# Packing and charge at the surface of a winged helix protein

A surface that mixes hydrocarbon with charge makes conflicting demands on a ligand. Nonpolar side chains favor burial, whereas charged ones give up their water only reluctantly. The target here, a winged helix-turn-helix domain-containing protein from the Bacteroidota/Chlorobiota group, poses this problem on helices where leucines and valines lie among many arginines.

Target sequence: MQTAAPLAETVRSKILERRRQRAWELHNRGWKAVDIAAALDVSPAAVSQWLRRARTDGPDGLISRPKPGAPRALTDRHLLMLRVLLNSSPRDHRIESDVWTRPLVAEYIERLFGRRFSLQHVGRLMRRIELDSKPIPRVVRLELEDLLQGVDVSRIRTRIRRRHGNH

The starting binder, a three-helix miniprotein of 86 residues: PSLIDRIELGVFIVIQMVANEDYELSELHNKTESLLDLIKEFREKEPDASQSEKNFVSKASDFAKRVMKEVKEAEKEEAALKGGNR

Modelled complex:
Amino acid sequence: MQTAAPLAETVRSKILERRRQRAWELHNRGWKAVDIAAALDVSPAAVSQWLRRARTDGPDGLISRPKPGAPRALTDRHLLMLRVLLNSSPRDHRIESDVWTRPLVAEYIERLFGRRFSLQHVGRLMRRIELDSKPIPRVVRLELEDLLQGVDVSRIRTRIRRRHGNH
Amino acid sequence: PSLIDRIELGVFIVIQMVANEDYELSELHNKTESLLDLIKEFREKEPDASQSEKNFVSKASDFAKRVMKEVKEAEKEEAALKGGNR
């Protein structure tokens, strides 16, 4: 049974999805479509299509079209988080516990990302990571590299000014 | 967990803290400092790391240094507001 091909297709799909999301981010920063296409090494026609989809359907329209019954927005970030989190102790994150439990994982994700996940969903993710003995950290690293380019660190000082602002 | 895995986690956490803006400034300082320490350790202990790993760590280092600079400036601003004249 051939199991390697589905993983390779999943990796390519995530890379392409990330490029589409990046195109939208650059567009919102004022980049022209031709410059976006050059930066992302894709055709200008593809960029134009992606921007039209995002304007029509919102940024969620740039996520790879889901198979029926499997909405997976932010799933790779959850798997990254869960994989690395489970390899550390809760005490490394100032949680008074020796072991990760489903409620602790759910609570930590909610605190950090503002997302509520059911204990069943968390359990499925934890089981999936345990059964997948051959994770591909390269796609995680590529995703982080893209995110690093988009983070506006001036928000750190702006946040202080908003909290102490005169209005 | 390997040094590169710990650096990946540190990068992810710092990115999310900055993006979400729901954090104490001291917590961001500590996480960013720990990330810089991990990067230093990686460079000392993994000179034969792959080019892909080295490129990622270089980008992580540049990011963490930019965050730390902004954190230190924010700490100065916060201290001035708390102890300062109005």

Computation, not measurement, supplies every structure and every verdict on whether binding rises, falls or holds steady. All substitutions are in the binder, and each mutant is made from and compared with the running best, initially the starting design.

## The third helix and its neighbor

The first mutant has tyrosine in place of Phe56, lysine in place of Phe63 and aspartate in place of Glu70. Phe56 lies against target Arg141, Leu144 and Glu145, and Phe63 against Leu148 and Val151. Glu70 touches the target's Val153 and Ile156 and pairs with its Arg157. The set is expected to reduce affinity, and yields no reliable pose. Putting a charge against nonpolar residues is a plausible cause, but the substitutions cannot be separated.

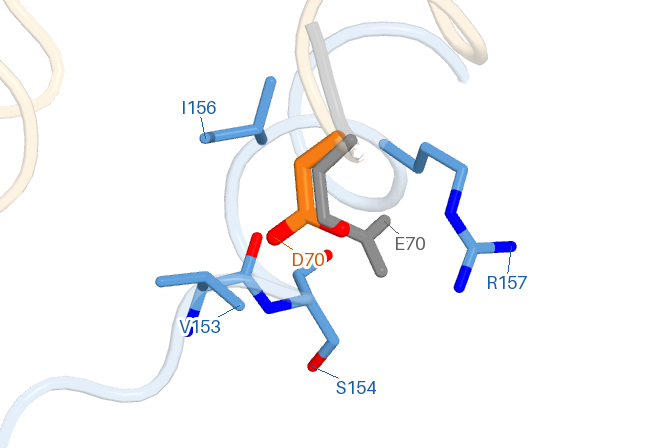
Aspartate in place of Glu70, overlaid on the earlier pose near Val153, Ile156 and Arg157, with the old side chain gray, the new one orange and target residues blue. Only one of the repeated predictions is pictured each time, with dashes for its possible hydrogen bonds; the text goes by what most predictions agree on, which may be fewer bonds.

The next mutant combines glutamate in place of Ile4, a first-helix residue that grazes target Arg141, with tyrosine in place of Glu70, the partner of target Arg157. The modelled interaction gets weaker. Tyrosine cannot form the salt bridge, though with no dependable pose this explanation is tentative.

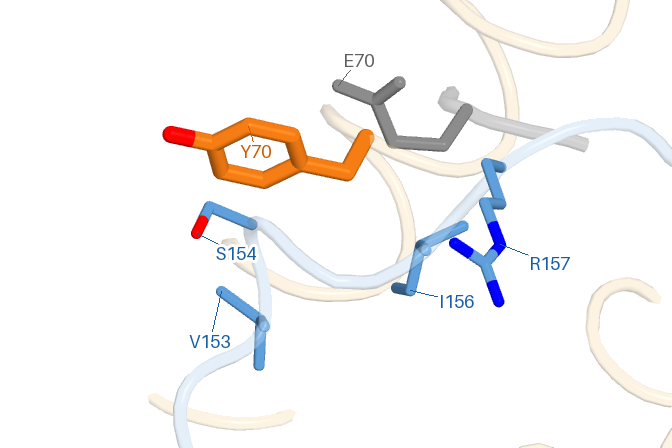
Tyrosine in place of Glu70, with target Val153, Ser154, Ile156 and Arg157.

Leucine in place of Ile13, which just reaches target His93 and Tyr108, is tried with leucine in place of Phe56, whose ring rests on target Arg141, Leu144 and Glu145. This mutant scores below the running best. Its placement is also uncertain, so contacts offer no explanation, and the starting design stands.

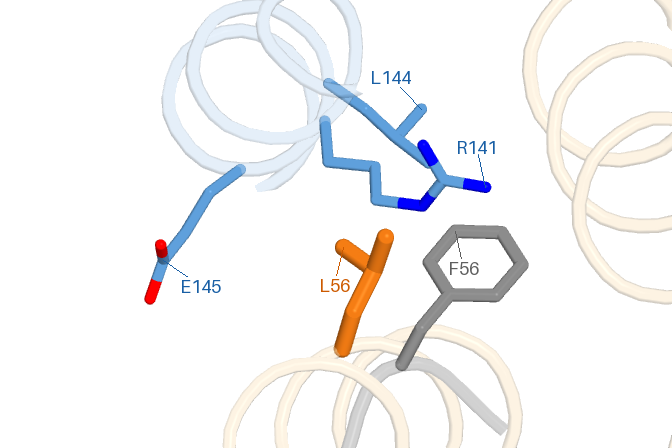
Leucine in place of Phe56 beside target Arg141, Leu144 and Glu145.

## The first helix and the following loop

Binder Glu8 forms a salt bridge with target Arg141 and touches Leu144. Phenylalanine in place of Glu8 is predicted to be harmless but no improvement, and is not kept. The ring lies against target Leu80, Ile136, Val140, Arg141 and Leu144, so added packing may roughly repay the lost ion pair.

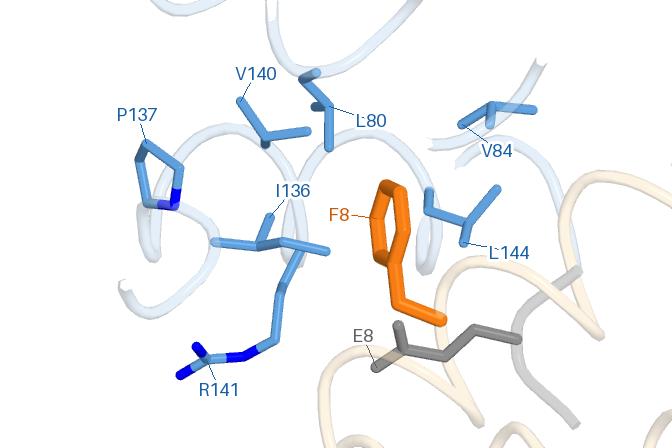
Phenylalanine in place of Glu8 among target Leu80, Ile136, Val140, Arg141 and Leu144.

Threonine in place of Glu8 gives up the same salt bridge. It is expected to enhance affinity, and this mutant becomes the running best. Thr8 only brushes target Val140, Arg141 and Leu144, while binder Ile4 now settles against Arg141. A small residue may let the helix seat more comfortably, although the contacts alone do not account for the gain.

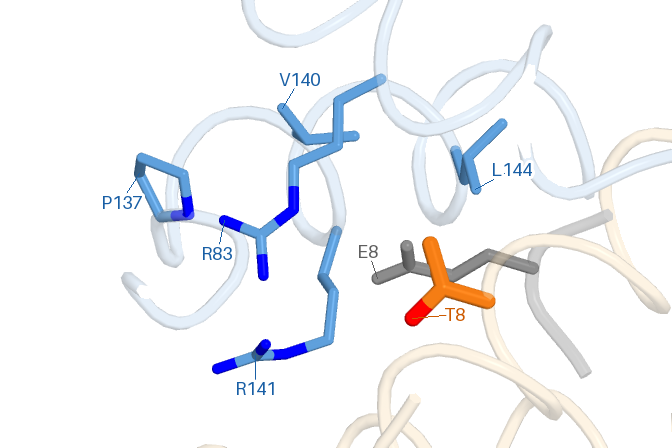
Threonine in place of Glu8 near target Val140, Arg141 and Leu144.

Another mutant carries alanine in place of Asp5 and glutamine in place of Glu21. Asp5 hydrogen-bonds to the backbone of target Ile136, and Glu21, in the loop, pairs with target Arg155 and Arg162. Together they are predicted to be harmful. Ala5 keeps only its packing on Ile136, and Gln21 offers neutral hydrogen bonds instead of salt bridges. Either loss could be responsible.

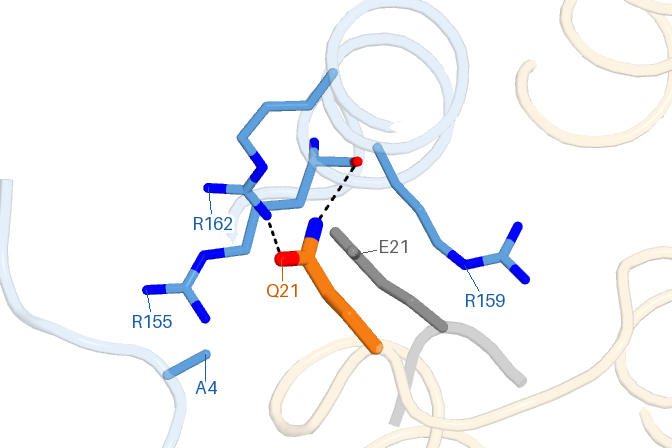
Glutamine in place of Glu21 facing target Arg155, Arg159 and Arg162.

## The second and third helices

Glutamate in place of Lys31 is paired with isoleucine in place of Glu77. Lys31, on the second helix, makes glancing contact with target Asp92, while Glu77, on the third, forms salt bridges with target Arg157 and Arg161. The modelled interaction gets much stronger, and both substitutions are carried forward. Glu31 hydrogen-bonds to target His93 and Tyr108, and Ile77 lies along Arg157, Ile160 and Arg161. The new hydrogen bonds may anchor the second helix, but this mutant alone cannot apportion the credit.

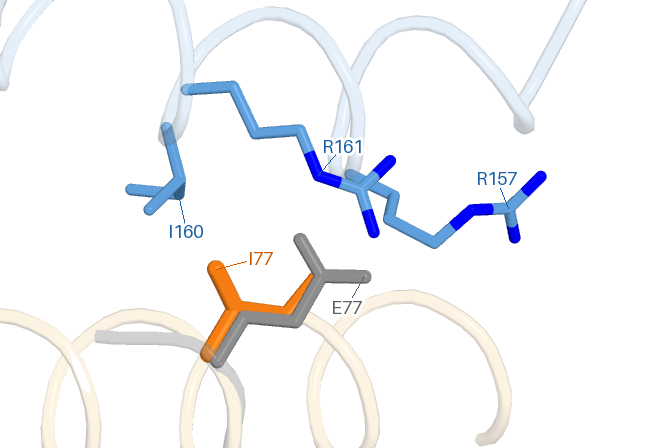
Isoleucine in place of Glu77 by target Arg157, Ile160 and Arg161, with the old binder overlaid on the new pose.

Tryptophan in place of Phe63 enlarges the ring that covers target Leu148 and Val151. The mutant scores level with the running best and is set aside. The indole reaches target Val153 as well and hydrogen-bonds to the backbone of Leu148, but binder Phe12 and Ile15 lose some packing, which may cancel the benefit.

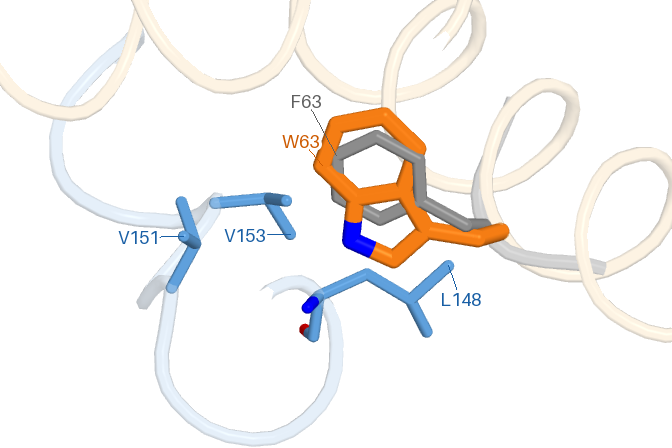
Tryptophan in place of Phe63 over target Leu148, Val151 and Val153.

Near the end of the third helix, binder Lys82 touches target His164. Glutamate in place of Lys82 is expected to leave affinity about the same, and is not adopted. Glu82 finds no lasting partner, suggesting that this peripheral contact contributes little.

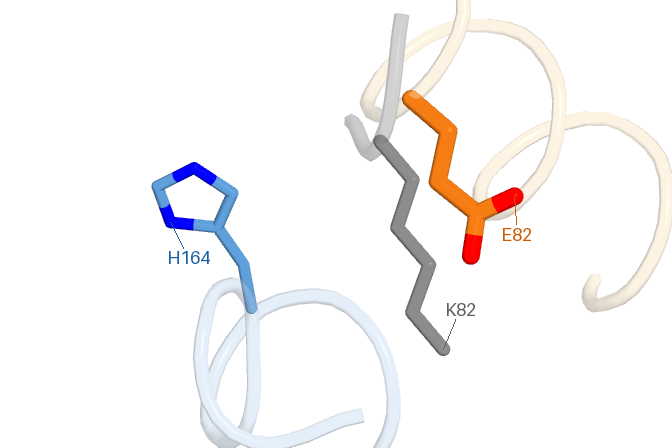
Glutamate in place of Lys82 near target His164.

Tryptophan in place of Phe63 returns, joined by valine in place of Gln16 and asparagine in place of Ser34. Gln16 touches target Val11 and hydrogen-bonds to the backbone of Leu112, Ser34 bonds to the backbone of target Asp92, and Phe63 still covers target Leu148 and Val151. The combination is expected to help and becomes the running best. Val16 rests on target Val11 and Leu112, Asn34 preserves the backbone bond, and Trp63 repeats its earlier contacts. Binder Asp22 also gains a salt bridge with target Arg111. Since tryptophan alone made little difference, the gain probably involves Val16, Asn34 or their interplay with it.

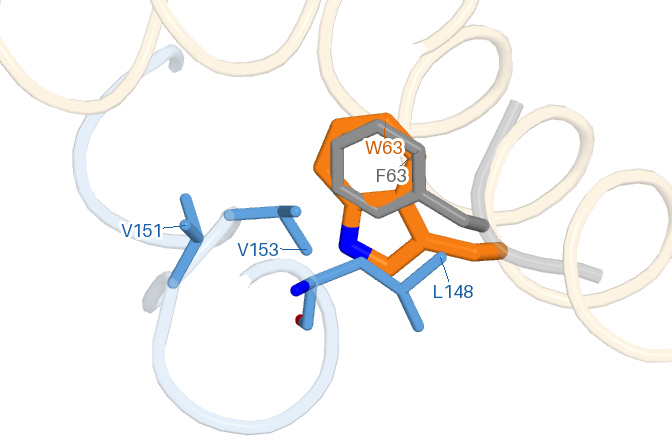
Tryptophan in place of Phe63 in the triple mutant, with target Leu148, Val151 and Val153.

## Around the target's Leu112 and His93

Alanine in place of Ser2, which has no steady partner, accompanies leucine in place of Phe12, whose ring nestles among target Leu7, Ala8, Met81, Leu112, Phe113 and Leu144. This mutant scores far below the running best. Ala2 likewise stays free of the target, while Leu12 retains only Met81 and Leu144. An underfilled hydrophobic pocket is the likely cause, though position 12 is not changed alone.

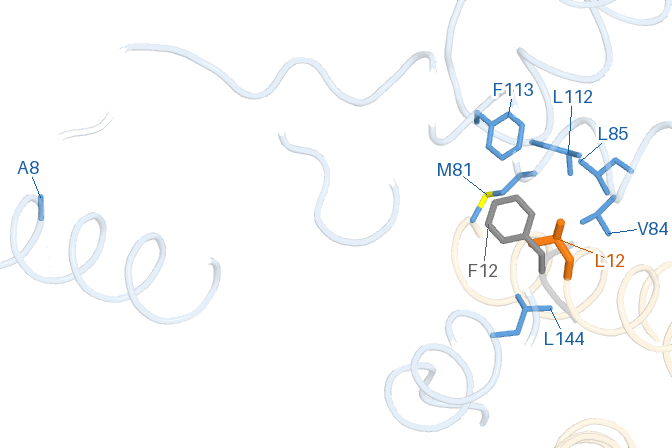
Leucine in place of Phe12 among target Ala8, Met81, Leu112, Phe113 and Leu144.

Leucine in place of Ile13, now a neighbor of target Leu112, is next combined with tyrosine in place of Glu31, the hydrogen-bond partner of target His93. The pair is expected to reduce affinity sharply. Leu13 touches target Tyr108 and Leu112, and Tyr31 bonds to Tyr108 but merely leans on His93. Losing the carboxylate may matter, although leucine at 13 appeared in an earlier weakened mutant too.

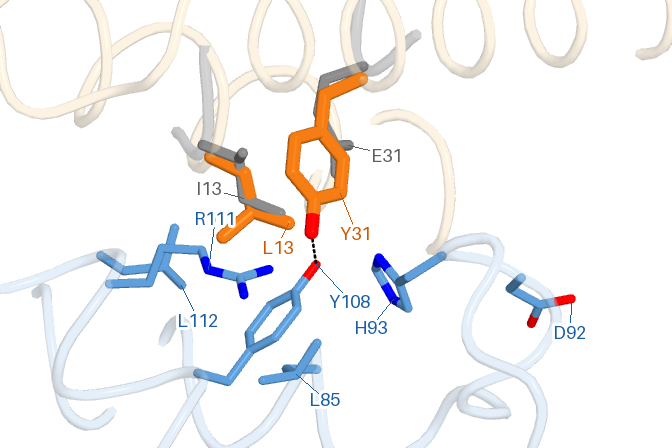
Tyrosine in place of Glu31 and leucine in place of Ile13, with target His93, Tyr108 and Leu112.

Arginine in place of Glu31 changes only the residue bonded to target His93. The modelled interaction gets much weaker. Arg31 forms a salt bridge with target Asp92 but leaves His93, and the binder's Pro1 and Thr8 lose packing. Together with the lysine and tyrosine versions, this suggests that the site prefers an acid able to engage His93.

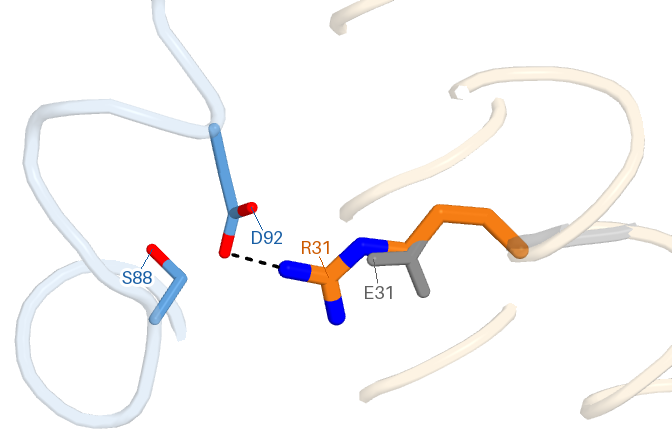
Arginine in place of Glu31 near target Ser88 and Asp92, with the old binder overlaid on the new pose.

## The margins of the interface

Glutamate in place of Ile77 restores the original residue where isoleucine lies along target Arg157, Ile160 and Arg161. The reversal is predicted to be neutral, and isoleucine stays. Glu77 touches Arg157 and pairs with Arg161, so packing and charge seem interchangeable here. By inference, Glu31 supplied most of the earlier joint gain.

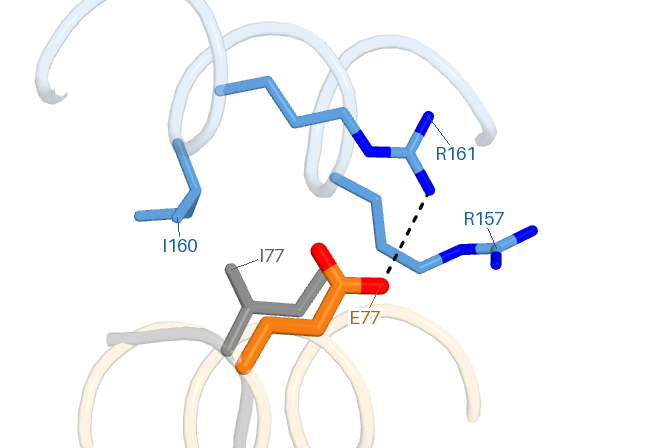
Glutamate in place of Ile77 beside target Arg157, Ile160 and Arg161.

Phenylalanine in place of Asn34 removes a side chain that hydrogen-bonds to the backbone of target Asp92. It is expected to hurt badly. Phe34 makes no stable contact, and binder Asp5 loses its bond to target Ile136. Serine and asparagine both engage the Asp92 backbone, so a small polar residue appears to suit this spot.

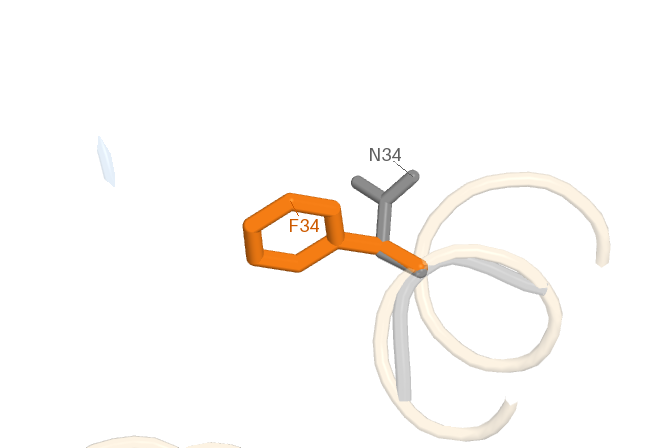
Phenylalanine in place of Asn34, with the old binder overlaid on the new pose and no target residue near enough to draw.

A further mutant has arginine in place of Glu21, glycine in place of Glu27 and alanine in place of Leu81. Glu21 pairs with target Arg155 and Arg162, Glu27 pairs with target Arg111, and Leu81 touches target His164. It scores below the running best. Arg21 brings positive charge close to target Arg159, Gly27 loses contact, and Ala81 still reaches His164. Repulsion, missing salt bridges and glycine's poor helix propensity could all contribute.

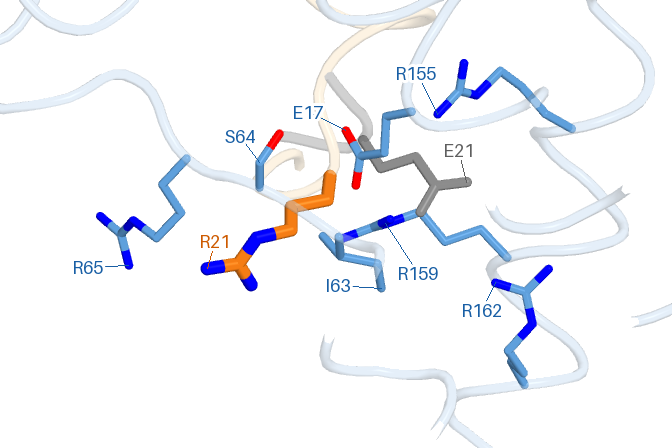
Arginine in place of Glu21 near target Arg155, Arg159 and Arg162.

Tyrosine in place of Pro1 is tried with isoleucine in place of Val18 and methionine in place of Phe56. On the target, Pro1 touches Val84 and Asn87, Val18 touches Val151 and Ile156, and Phe56 covers Arg141, Leu144 and Glu145. The set is predicted to be very harmful. No trustworthy pose emerges, leaving the cause unresolved.

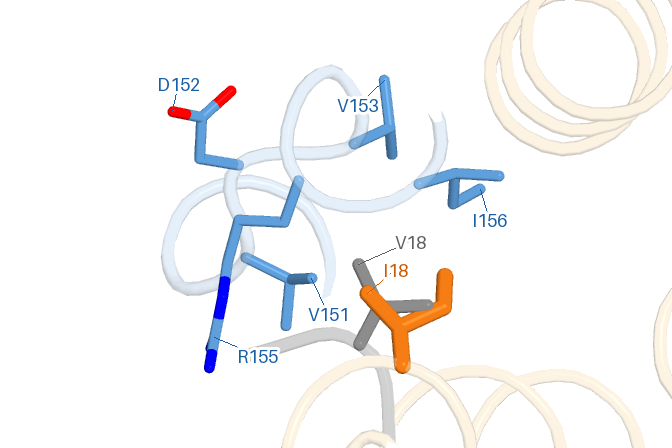
Isoleucine in place of Val18 near target Val151, Arg155 and Ile156.

## The whole interface

The best design overall carries Thr8, Val16, Glu31, Asn34, Trp63 and Ile77. It scores far above the starting design, and its interface is modelled with confidence.

Final sequence: PSLIDRITLGVFIVIVMVANEDYELSELHNETENLLDLIKEFREKEPDASQSEKNFVSKASDWAKRVMKEVKEAEKIEAALKGGNR

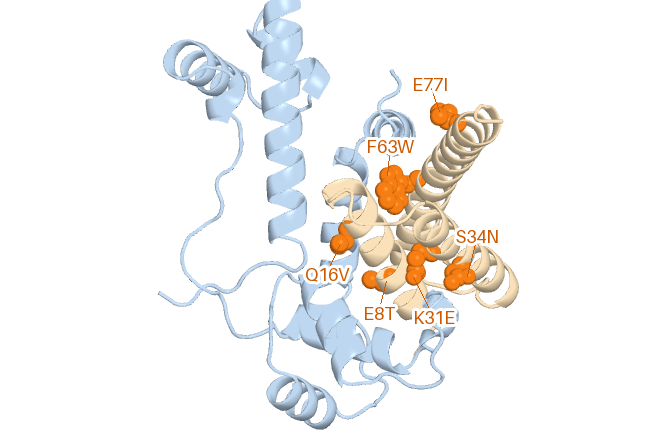
The final complex, with the target pale blue, the binder pale orange and side chains that differ from the start as orange spheres.

The predictions favor a nonpolar core bordered by well-placed polar groups. In the core, they favor phenylalanine at binder position 12, among target Met81, Leu112, Phe113 and Leu144, and small threonine at 8. Valine is accommodated at 16, and either phenylalanine or tryptophan at 63, over target Leu148 and Val151. Phe56 and Glu70 are prudent to keep, although they were only changed alongside other residues.

At the border, the predictions favor glutamate at binder position 31 for target His93, a small hydrogen-bonding residue at 34 for the Asp92 backbone, and, less certainly, glutamate at 21 for Arg155 and Arg162. Positions 77 and 82 tolerate the alternatives tried. The predictions argue against positive charge at 31, a bulky nonpolar ring at 34 and, with less direct evidence, a smaller side chain at 12 or a base at 21. A salt bridge alone is no guarantee of stronger predicted binding on this surface.